# Fitting an antibody to an Imm32 family immunity protein

How does an antibody grip a surface that mixes grease, charge and bare backbone? That was the problem posed by this Imm32 family immunity protein from Micromonosporaceae, where leucines and valines lay among acids, an arginine and exposed peptide groups. Every structure and binding outcome here was computed, not measured.

The target sequence: MDELRHCRLSVDNGELQLAGPPSALRALSQYLRRPAETWNVAITNGSVSQEVSSGPLLVSLRGVTTLHFSGGRQFLDIVWDALDGVAEQAMTADDRSINRHQHIEYFPGDEYRSPDSVPLVIVADWPE

The starting antibody Fv: VH: QVQLQQSGAELVRPGTSVKVSCKASGYDFTKYDYQWIKQRPGQGLEWIGVIYLSEDDADYNANFKGKATLTADKSSSIVYMQLSSLTSDDSAVYFCARDYSRIEYYLAYWGQGTTLTVSS VL: DVVMTQTPLSLPVSLGDQASISCSSSQSLLFSGSLNVLHWYLQKPGQSPKLLIYKASNRESGVPDRFSGSGSGTYFTLKISRVEAEDLGVYFCSQNLDYPVTFGGGTKLEIK

Here is the predicted structure of the unmutated complex.
């Protein structure tokens, strides 16, 4: 999917980011919502993979370049909704110079996210 | 305080299997990933693979698929590497190592090494 | 696989000399525009490797400031400003941007 190749991973100051223009983030969300059990899809500088399981959302980095999501579909929805939500915020914003973002991270007592997750920031940006 | 203690030297026959252990101490074992590295005498370093403890899964160098199997026992804080169908080419020192973190994948801590000798 | 090439293979020095070790890669090790996924290790005789420099230029805790790393993309250098006896051993560069993780062939730093 050519739109997915506009998504990018970065690590800056220990912060893991998945960034892309709104159309790319929506395309990724649509792809990950499909009813298959395991996914691996290429992006600009790595890949995104997903495995449907029964546990809470686990966000992990495999090697340097593979962002991996696992969990029950009801918990993976956290990621899918964040991709769609950040994309919509960016599309409806009146100032494109400000990137919209959302954090996905574990809080103590969280039943939806695994304490083993790495923190992730989803960023909508405009490549111009 | 981070320590990785490997099992002792092994002298084995060709065609057999061996299981090398790497016991972690001084930190929460389950929050990290572990890699294995081979060094033949007087030679460089060769990556075998990595085990991801959060997912109970591993990635392998293609050269070691079917040769090496990485497993862990979370309750005892031990990672294992099993080598099968041993030949003289498997004679080497084997190191386990821990990544700095699940975001920073450089080998900050190393075990002391396990010497494997395969001889007839 | 990413091929890592180190030069020289052997580097004889006198104590107090400056030493310079080069490492090149068959592909760029630059990730996300600014991060070079290149690390340096020292293996002293009879010991396991120890991390010296991570991400091309960052010294690991406890590493003396006479060690410095530099470079970007496909070419990297490790420098020792004044070699001491404790610095002798084999130096390896390593990349882990693409699996399999690969290492340079090593540079043996030894007394003339």
């Amino acid at each position: 999917m050519d739109e997915l190749r506009h998504c990018r991973l970065s690590v800056d100051n220990g912060e893991l980011q998945l960034a892309g223009p709104p159309s790319a983030l929506r395309a990724l969300s649509q792809y990950l919502r499909r009813p298959a059990e395991t996914w691996n899809v290429a992006i600009t500088n790595g890949s995104v993979s997903q495995e449907v399981s029964s546990g809470p959302l686990l966000v992990s980095l495999r090697g340097v370049t593979t962002l991996h999501f696992s969990g029950g579909r009801q918990f993976l929805d956290i990621v899918w909704d964040a991709l769609d939500g950040v994309a919509e915020q960016a599309m409806t914003a009146d100032d494109r110079s400000i990137n919209r973002h959302q954090h996905i991270e574990y809080f103590p007592g969280d039943e939806y996210r695994s304490p083993d997750s790495v923190p992730l920031v989803i960023v909508a940006d405009w490549p111009e | 305080q981070v320590q990785l203690q490997q099992s002792g030297a092994e002298l084995v026959r060709p065609g057999t299997s061996v299981k090398v252990s790497c016991k972690a101490s001084g930190y929460d074992f389950t929050k990290y990933d572990y890699q294995w590295i081979k060094q033949r005498p007087g030679q460089g370093l060769e990556w075998i693979g990595v085990i991801y403890l959060s997912e109970d899964d591993a990635d392998y160098n293609a050269n070691f698929k079917g040769k090496a199997t990485l497993t862990a026992d979370k309750s005892s804080s031990i990672v294992y590497m099993q080598l099968s169908s041993l030949t003289s080419d498997d004679s080497a020192v084997y190191f386990c190592a821990r990544d700095y973190s699940r975001i920073e994948y450089y080998l900050a801590y190393w075990g002391q090494g396990t010497t494997l000798t395969v001889s007839s | 696989d990413v091929v890592m090439t180190q030069t020289p293979l052997s580097l004889p020095v006198s104590l107090g000399d400056q030493a310079s070790i080069s490492c090149s890669s068959s592909q760029s090790l630059l990730f996300s525009g600014s991060l070079n996924v290149l690390h340096w290790y020292l293996q002293k005789p009879g010991q396991s490797p120890k991390l010296l420099i991570y991400k091309a230029s960052n010294r690991e805790s406890g590493v003396p400031d006479r060690f410095s790393g530099s470079g970007s993309g496909t070419y990297f250098t490790l420098k020792i400003s004044r070699v001491e006896a404790e610095d002798l051993g084999v130096y390896f560069c390593s990349q882990n941007l693409d699996y399999p993780v690969t290492f340079g062939g090593g540079t043996k730093l030894e007394i003339k």

Numbering runs sequentially along each chain. Antibody residues are marked VH or VL, and unmarked residues belong to the target. Each mutant was built on, and compared with, the best design so far, which I call the parent sequence.

## 1. Aromatic rings near Val64

We begin with VH tyrosine 105 to phenylalanine, VL valine 37 to phenylalanine and VL asparagine 96 to aspartate, which together were expected to raise affinity. Without its hydroxyl, VH Phe105 lost a hydrogen bond to the Leu61 backbone, but it still lay against Leu61 and Gly63 and now reached Val64. VL Phe37 also rested on Val64, while VL Asp96 only grazed it. Better burial of that greasy valine may have helped, as may a new hydrogen bond from VH Glu55 to His68. All three mutations were carried forward.

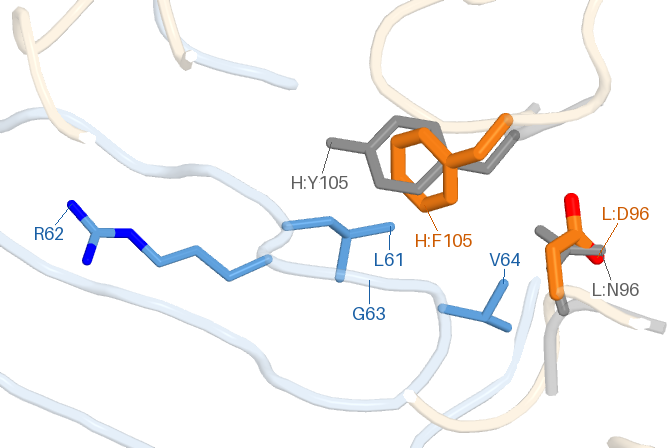
VH tyrosine 105 to phenylalanine and VL asparagine 96 to aspartate beside Leu61, Arg62, Gly63 and Val64, with old side chains gray, new ones orange and the target blue. Each close-up shows one of several predicted models, with close polar atoms joined by dashes; some don't hold up in repeat predictions, and the text doesn't count them.

## 2. Charges and amides across the site

Relative to the parent sequence, VH arginine 102 to glutamine, VL serine 32 to asparagine, VL aspartate 96 to asparagine and VL tyrosine 99 to glutamate weakened the predicted association. VH Gln102 traded a salt bridge with Asp116 for a bond to its backbone and contact with Val118. VL Glu99 hardly reached Gly63, which the ring had covered. VL Asn32 gained hydrogen bonds to Asn45 and the Leu9 backbone, apparently too little compensation.

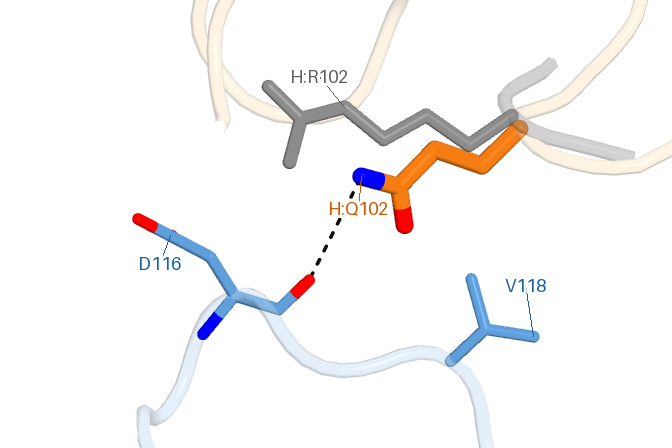
VH arginine 102 to glutamine, with Asp116 and Val118.

## 3. Two amides

A note on VH arginine 102 to glutamine with VL aspartate 96 to asparagine: predicted binding went down. Asp116 lost its salt bridges to both VH Arg102 and VH Lys31, and VH Glu55 let go of His68. Leaving that acid without a countercharge was a plausible cost, though the VL mutation could also have contributed.

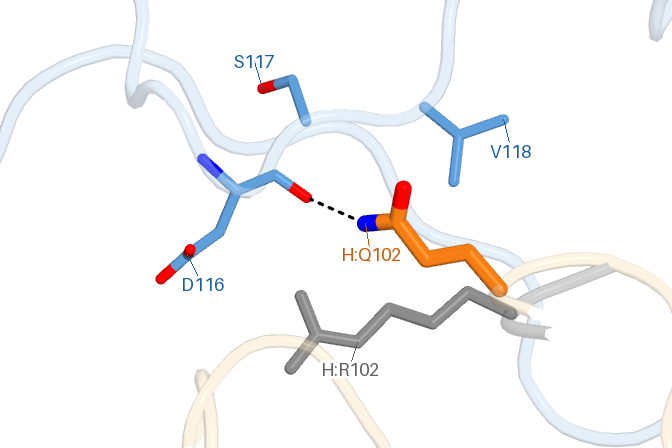
VH arginine 102 to glutamine, with Asp116, Ser117 and Val118.

## 4. CDR-H2 and CDR-L1

If I had to sum up the prediction for VH serine 54 to glutamate, VH aspartate 59 to glycine, VL serine 32 to threonine and VL phenylalanine 37 to histidine, it would be "much worse". The complex could not be modelled reliably, so there were no new contacts to read. VH Ser54 had nestled against Leu58 and Asp116, where a long acid might be both crowded and repelled.

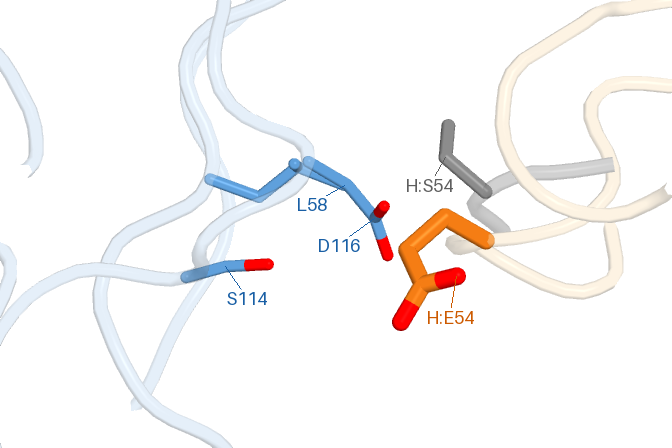
VH serine 54 to glutamate, with Leu58, Ser114 and Asp116.

## 5. Two lysines and a glutamine

Introduced together, VH arginine 102 to glutamine, VH phenylalanine 105 to lysine and VL serine 34 to lysine left computed affinity roughly conserved. VH Lys105 laid its hydrocarbon stem against Leu61 and Val64 and hydrogen-bonded to the Leu61 backbone. VL Lys34, where serine had made no lasting contact, paired with Asp12. These gains perhaps offset the salt bridges lost at Asp116. The parent sequence stayed.

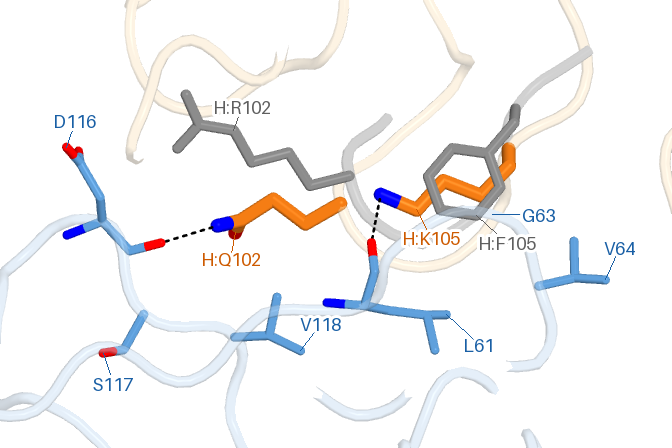
VH phenylalanine 105 to lysine and VH arginine 102 to glutamine, with Leu61, Gly63, Val64, Asp116, Ser117 and Val118.

## 6. Hydrophobic side chains

The predicted effect of VH aspartate 57 to methionine, VH isoleucine 103 to leucine, VL serine 32 to leucine and VL aspartate 96 to asparagine was severely detrimental. No trustworthy binding geometry emerged. Methionine could not replace the salt bridge from VH Asp57 to Arg62, and leucine, branching differently, may have fitted poorly where VH Ile103 had met Gly14, Leu61 and Val118. Neither explanation was tested alone.

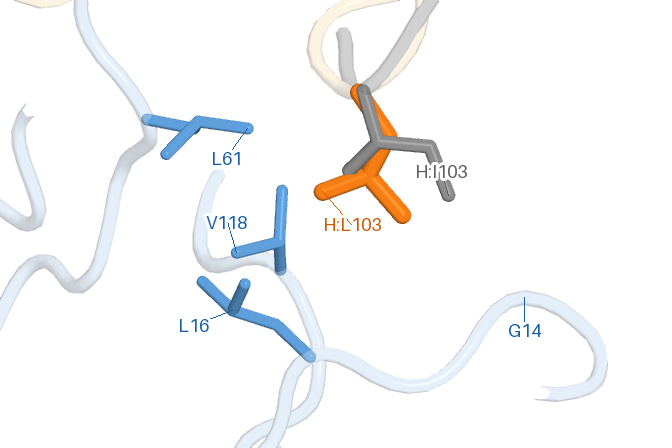
VH isoleucine 103 to leucine, with Gly14, Leu16, Leu61 and Val118.

## 7. A proline and three polar residues

Next came VH leucine 53 to proline, VH phenylalanine 105 to lysine, VL serine 32 to aspartate and VL phenylalanine 37 to glutamine, a set expected to raise affinity. VH Lys105 kept the ring's contacts with Leu61, Gly63 and Val64 and added a hydrogen bond to the Leu61 backbone. VL Asp32 and VL Gln37 still touched Ser10 and Val64, respectively. VH Pro53, like the leucine, stayed clear of the target, but may have reshaped its loop.

VH Arg102 lost its salt bridge to Asp116, while VH Thr30 gained a hydrogen bond there. No single mutation could take the credit, and all four entered the parent sequence.

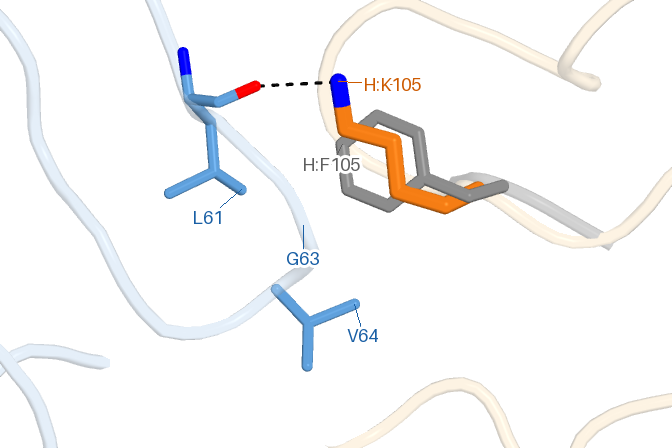
VH phenylalanine 105 to lysine, with Leu61, Gly63 and Val64.

## 8. Both flanks

Against this new parent sequence, VH serine 54 to valine, VH aspartate 59 to asparagine, VL phenylalanine 31 to histidine and VL aspartate 96 to leucine weakened the modelled association. VL His31 kept Thr65 and touched Val64 but left Leu9, which probably suited the greasier ring. VH Val54 added contact with Leu58, while VH Glu55 switched its hydrogen bond from Ser60 to Ser70. The other two mutated positions remained peripheral.

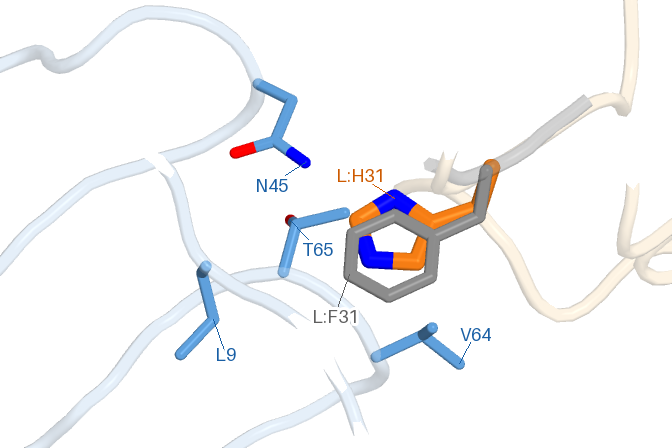
VL phenylalanine 31 to histidine, with Leu9, Asn45, Val64 and Thr65.

## 9. Three mutations in VH

For VH serine 54 to threonine, VH arginine 102 to lysine and VH lysine 105 to tyrosine, predicted binding went sharply down. VH Lys102 kept Val118 but lost the bond to the Asp116 backbone, and VH Lys31 lost its salt bridge. VH Thr54 still touched Asp116. Yet VH Tyr105 spread from Leu61 to Val64, bonding to the backbones of Leu61 and Gly63. The contacts therefore did not explain so large a drop.

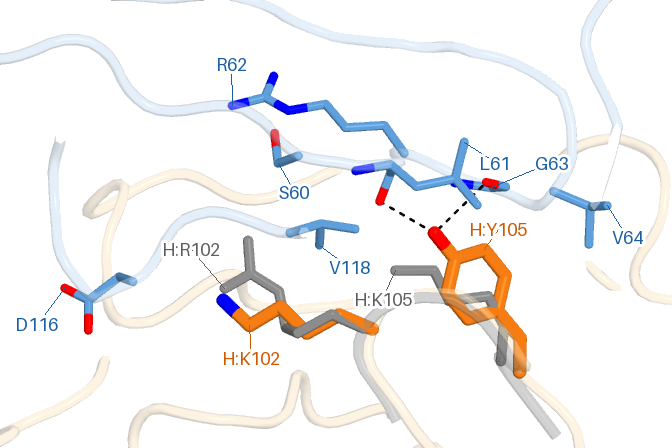
VH lysine 105 to tyrosine and VH arginine 102 to lysine, with Ser60, Leu61, Arg62, Gly63, Val64, Asp116 and Val118.

## 10. Resizing two side chains

In a word, the prediction for VH tyrosine 52 to tryptophan with VL phenylalanine 31 to leucine was "worse". VH Trp52 leaned on Arg62 as tyrosine had. VL Leu31, however, gave up Leu9 and Thr65 for Val64. Like histidine, it missed Leu9, suggesting that this position needed phenylalanine's reach as well as its greasiness.

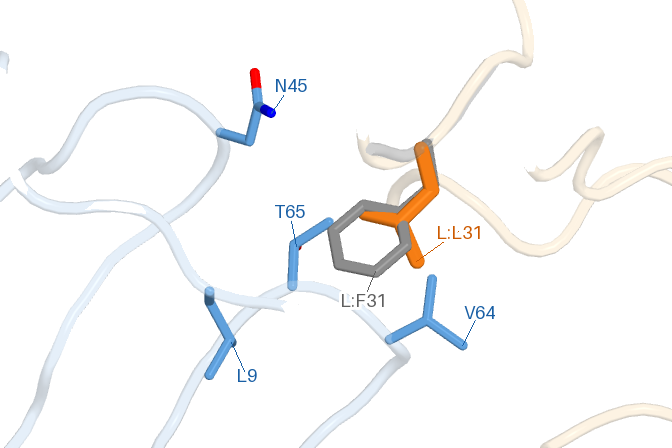
VL phenylalanine 31 to leucine, with Leu9, Asn45, Val64 and Thr65.

## 11. Moving a positive charge

Introduced into the binder, VH arginine 102 to glutamine and VL serine 34 to lysine gave improved predicted affinity. In this parent sequence the arginine had no salt bridge to lose, and glutamine preserved its hold on Val118 and the Asp116 backbone. That may be why a mutation seen in weaker mutants was now acceptable. VL Lys34 only brushed Val11, but nearby VL Phe31 gained Ser10 and Asn45. VH Lys31 still touched Asp116, though no longer as a salt bridge. Both mutations were kept.

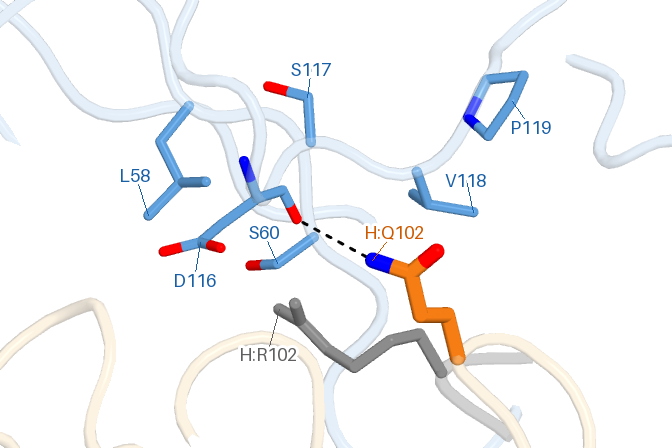
VH arginine 102 to glutamine, with Leu58, Ser60, Asp116, Ser117, Val118 and Pro119.

## 12. Trimming beside Arg62

The computed effect of VH tyrosine 52 to phenylalanine with VH glutamate 55 to aspartate was about neutral. VH Phe52 still lay against Arg62. The shorter VH Asp55 lost hydrogen bonds to Ser60 and His68 but kept Leu58 and the Arg62 salt bridge. Ring and charge thus seemed to matter more than hydroxyl or length. The parent sequence was unchanged.

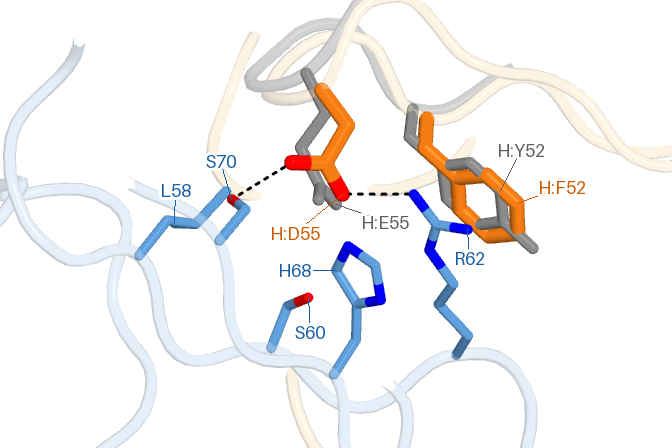
VH glutamate 55 to aspartate and VH tyrosine 52 to phenylalanine, with Leu58, Ser60, Arg62, His68 and Ser70.

## 13. Two aspartates in VL

Together, VL aspartate 32 to serine and VL aspartate 96 to leucine were expected to lower affinity. VL Asp32 had by now settled against Asn45 with a hydrogen bond. Serine touched Ser10 instead, and VL Phe31 also lost Asn45, so that edge probably loosened. Either residue at VL 96 merely skimmed Val64, leaving its role unexplained.

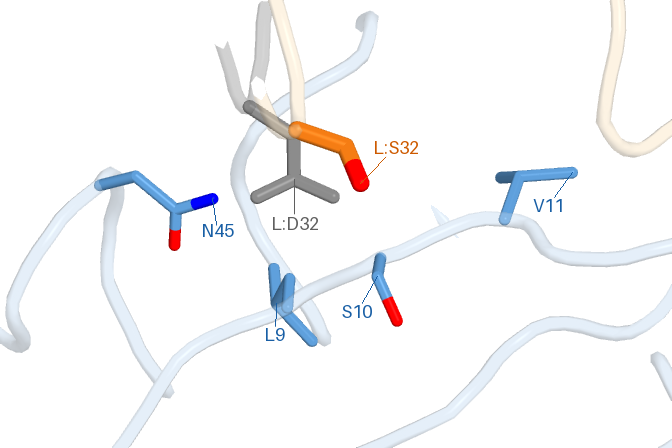
VL aspartate 32 to serine, with Leu9, Ser10, Val11 and Asn45.

## 14. Charges in CDR-H2 and CDR-L3

Relative to the parent sequence, VH tyrosine 52 to lysine, VH aspartate 57 to threonine and VL aspartate 98 to serine greatly weakened the predicted association. VH Lys52 put a positive charge against Arg62, while VH Thr57 abandoned the salt bridge to it. Together these likely outweighed any relief from removing an acid near Glu51. VL 98 had no stable contact before or after.

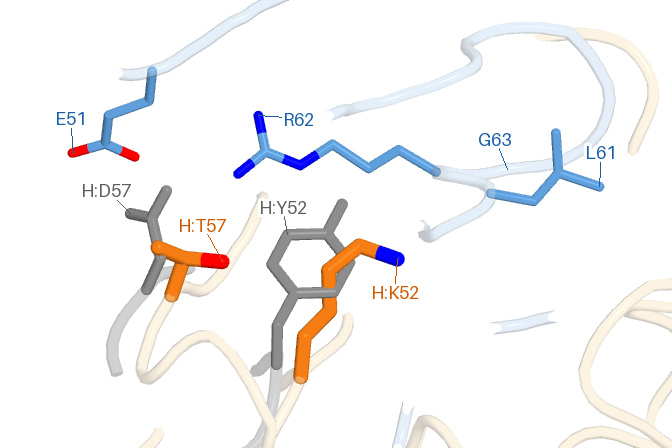
VH tyrosine 52 to lysine and VH aspartate 57 to threonine, with Glu51, Leu61, Arg62 and Gly63.

## What this target wants

Mutant 11 was the best overall, with a confidently modelled interface and far better predicted binding than the start. It carried VH Pro53, VH Gln102, VH Lys105, VL Asp32, VL Lys34, VL Gln37 and VL Asp96.

Its sequence: VH: QVQLQQSGAELVRPGTSVKVSCKASGYDFTKYDYQWIKQRPGQGLEWIGVIYPSEDDADYNANFKGKATLTADKSSSIVYMQLSSLTSDDSAVYFCARDYSQIEKYLAYWGQGTTLTVSS VL: DVVMTQTPLSLPVSLGDQASISCSSSQSLLFDGKLNQLHWYLQKPGQSPKLLIYKASNRESGVPDRFSGSGSGTYFTLKISRVEAEDLGVYFCSQDLDYPVTFGGGTKLEIK

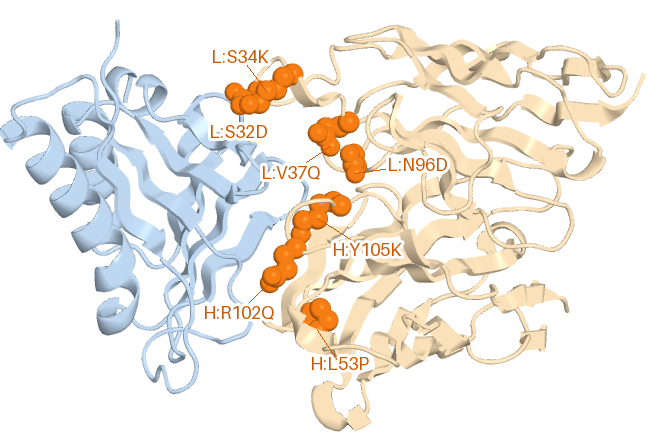
The whole final complex, with the target pale blue, the antibody pale orange and side chains that differ from the start as orange spheres.

The predictions favored surrounding Arg62 with acids at VH 55 and VH 57 and a tyrosine or phenylalanine at VH 52. Along Leu61 to Val64, they favored VH Lys105, with its greasy stem and backbone-bonding tip, supported by VL Gln37 and VL Tyr99. Near Asp116 and Val118, they favored a small VH Ser54, a backbone hydrogen-bond donor at VH 102 and hydrophobic VH Ile103. At the other edge, VL Phe31 covered Leu9 and Thr65, and VL Asp32 held Asn45.

They disfavored a cation against Arg62, loss of the acid at VH 57, larger residues at VH 54 and smaller ones at VL 31. Every mutant that replaced VL Asp96 also fared worse, despite its slight contact. Because mutations always came in groups, each of these preferences remained an inference.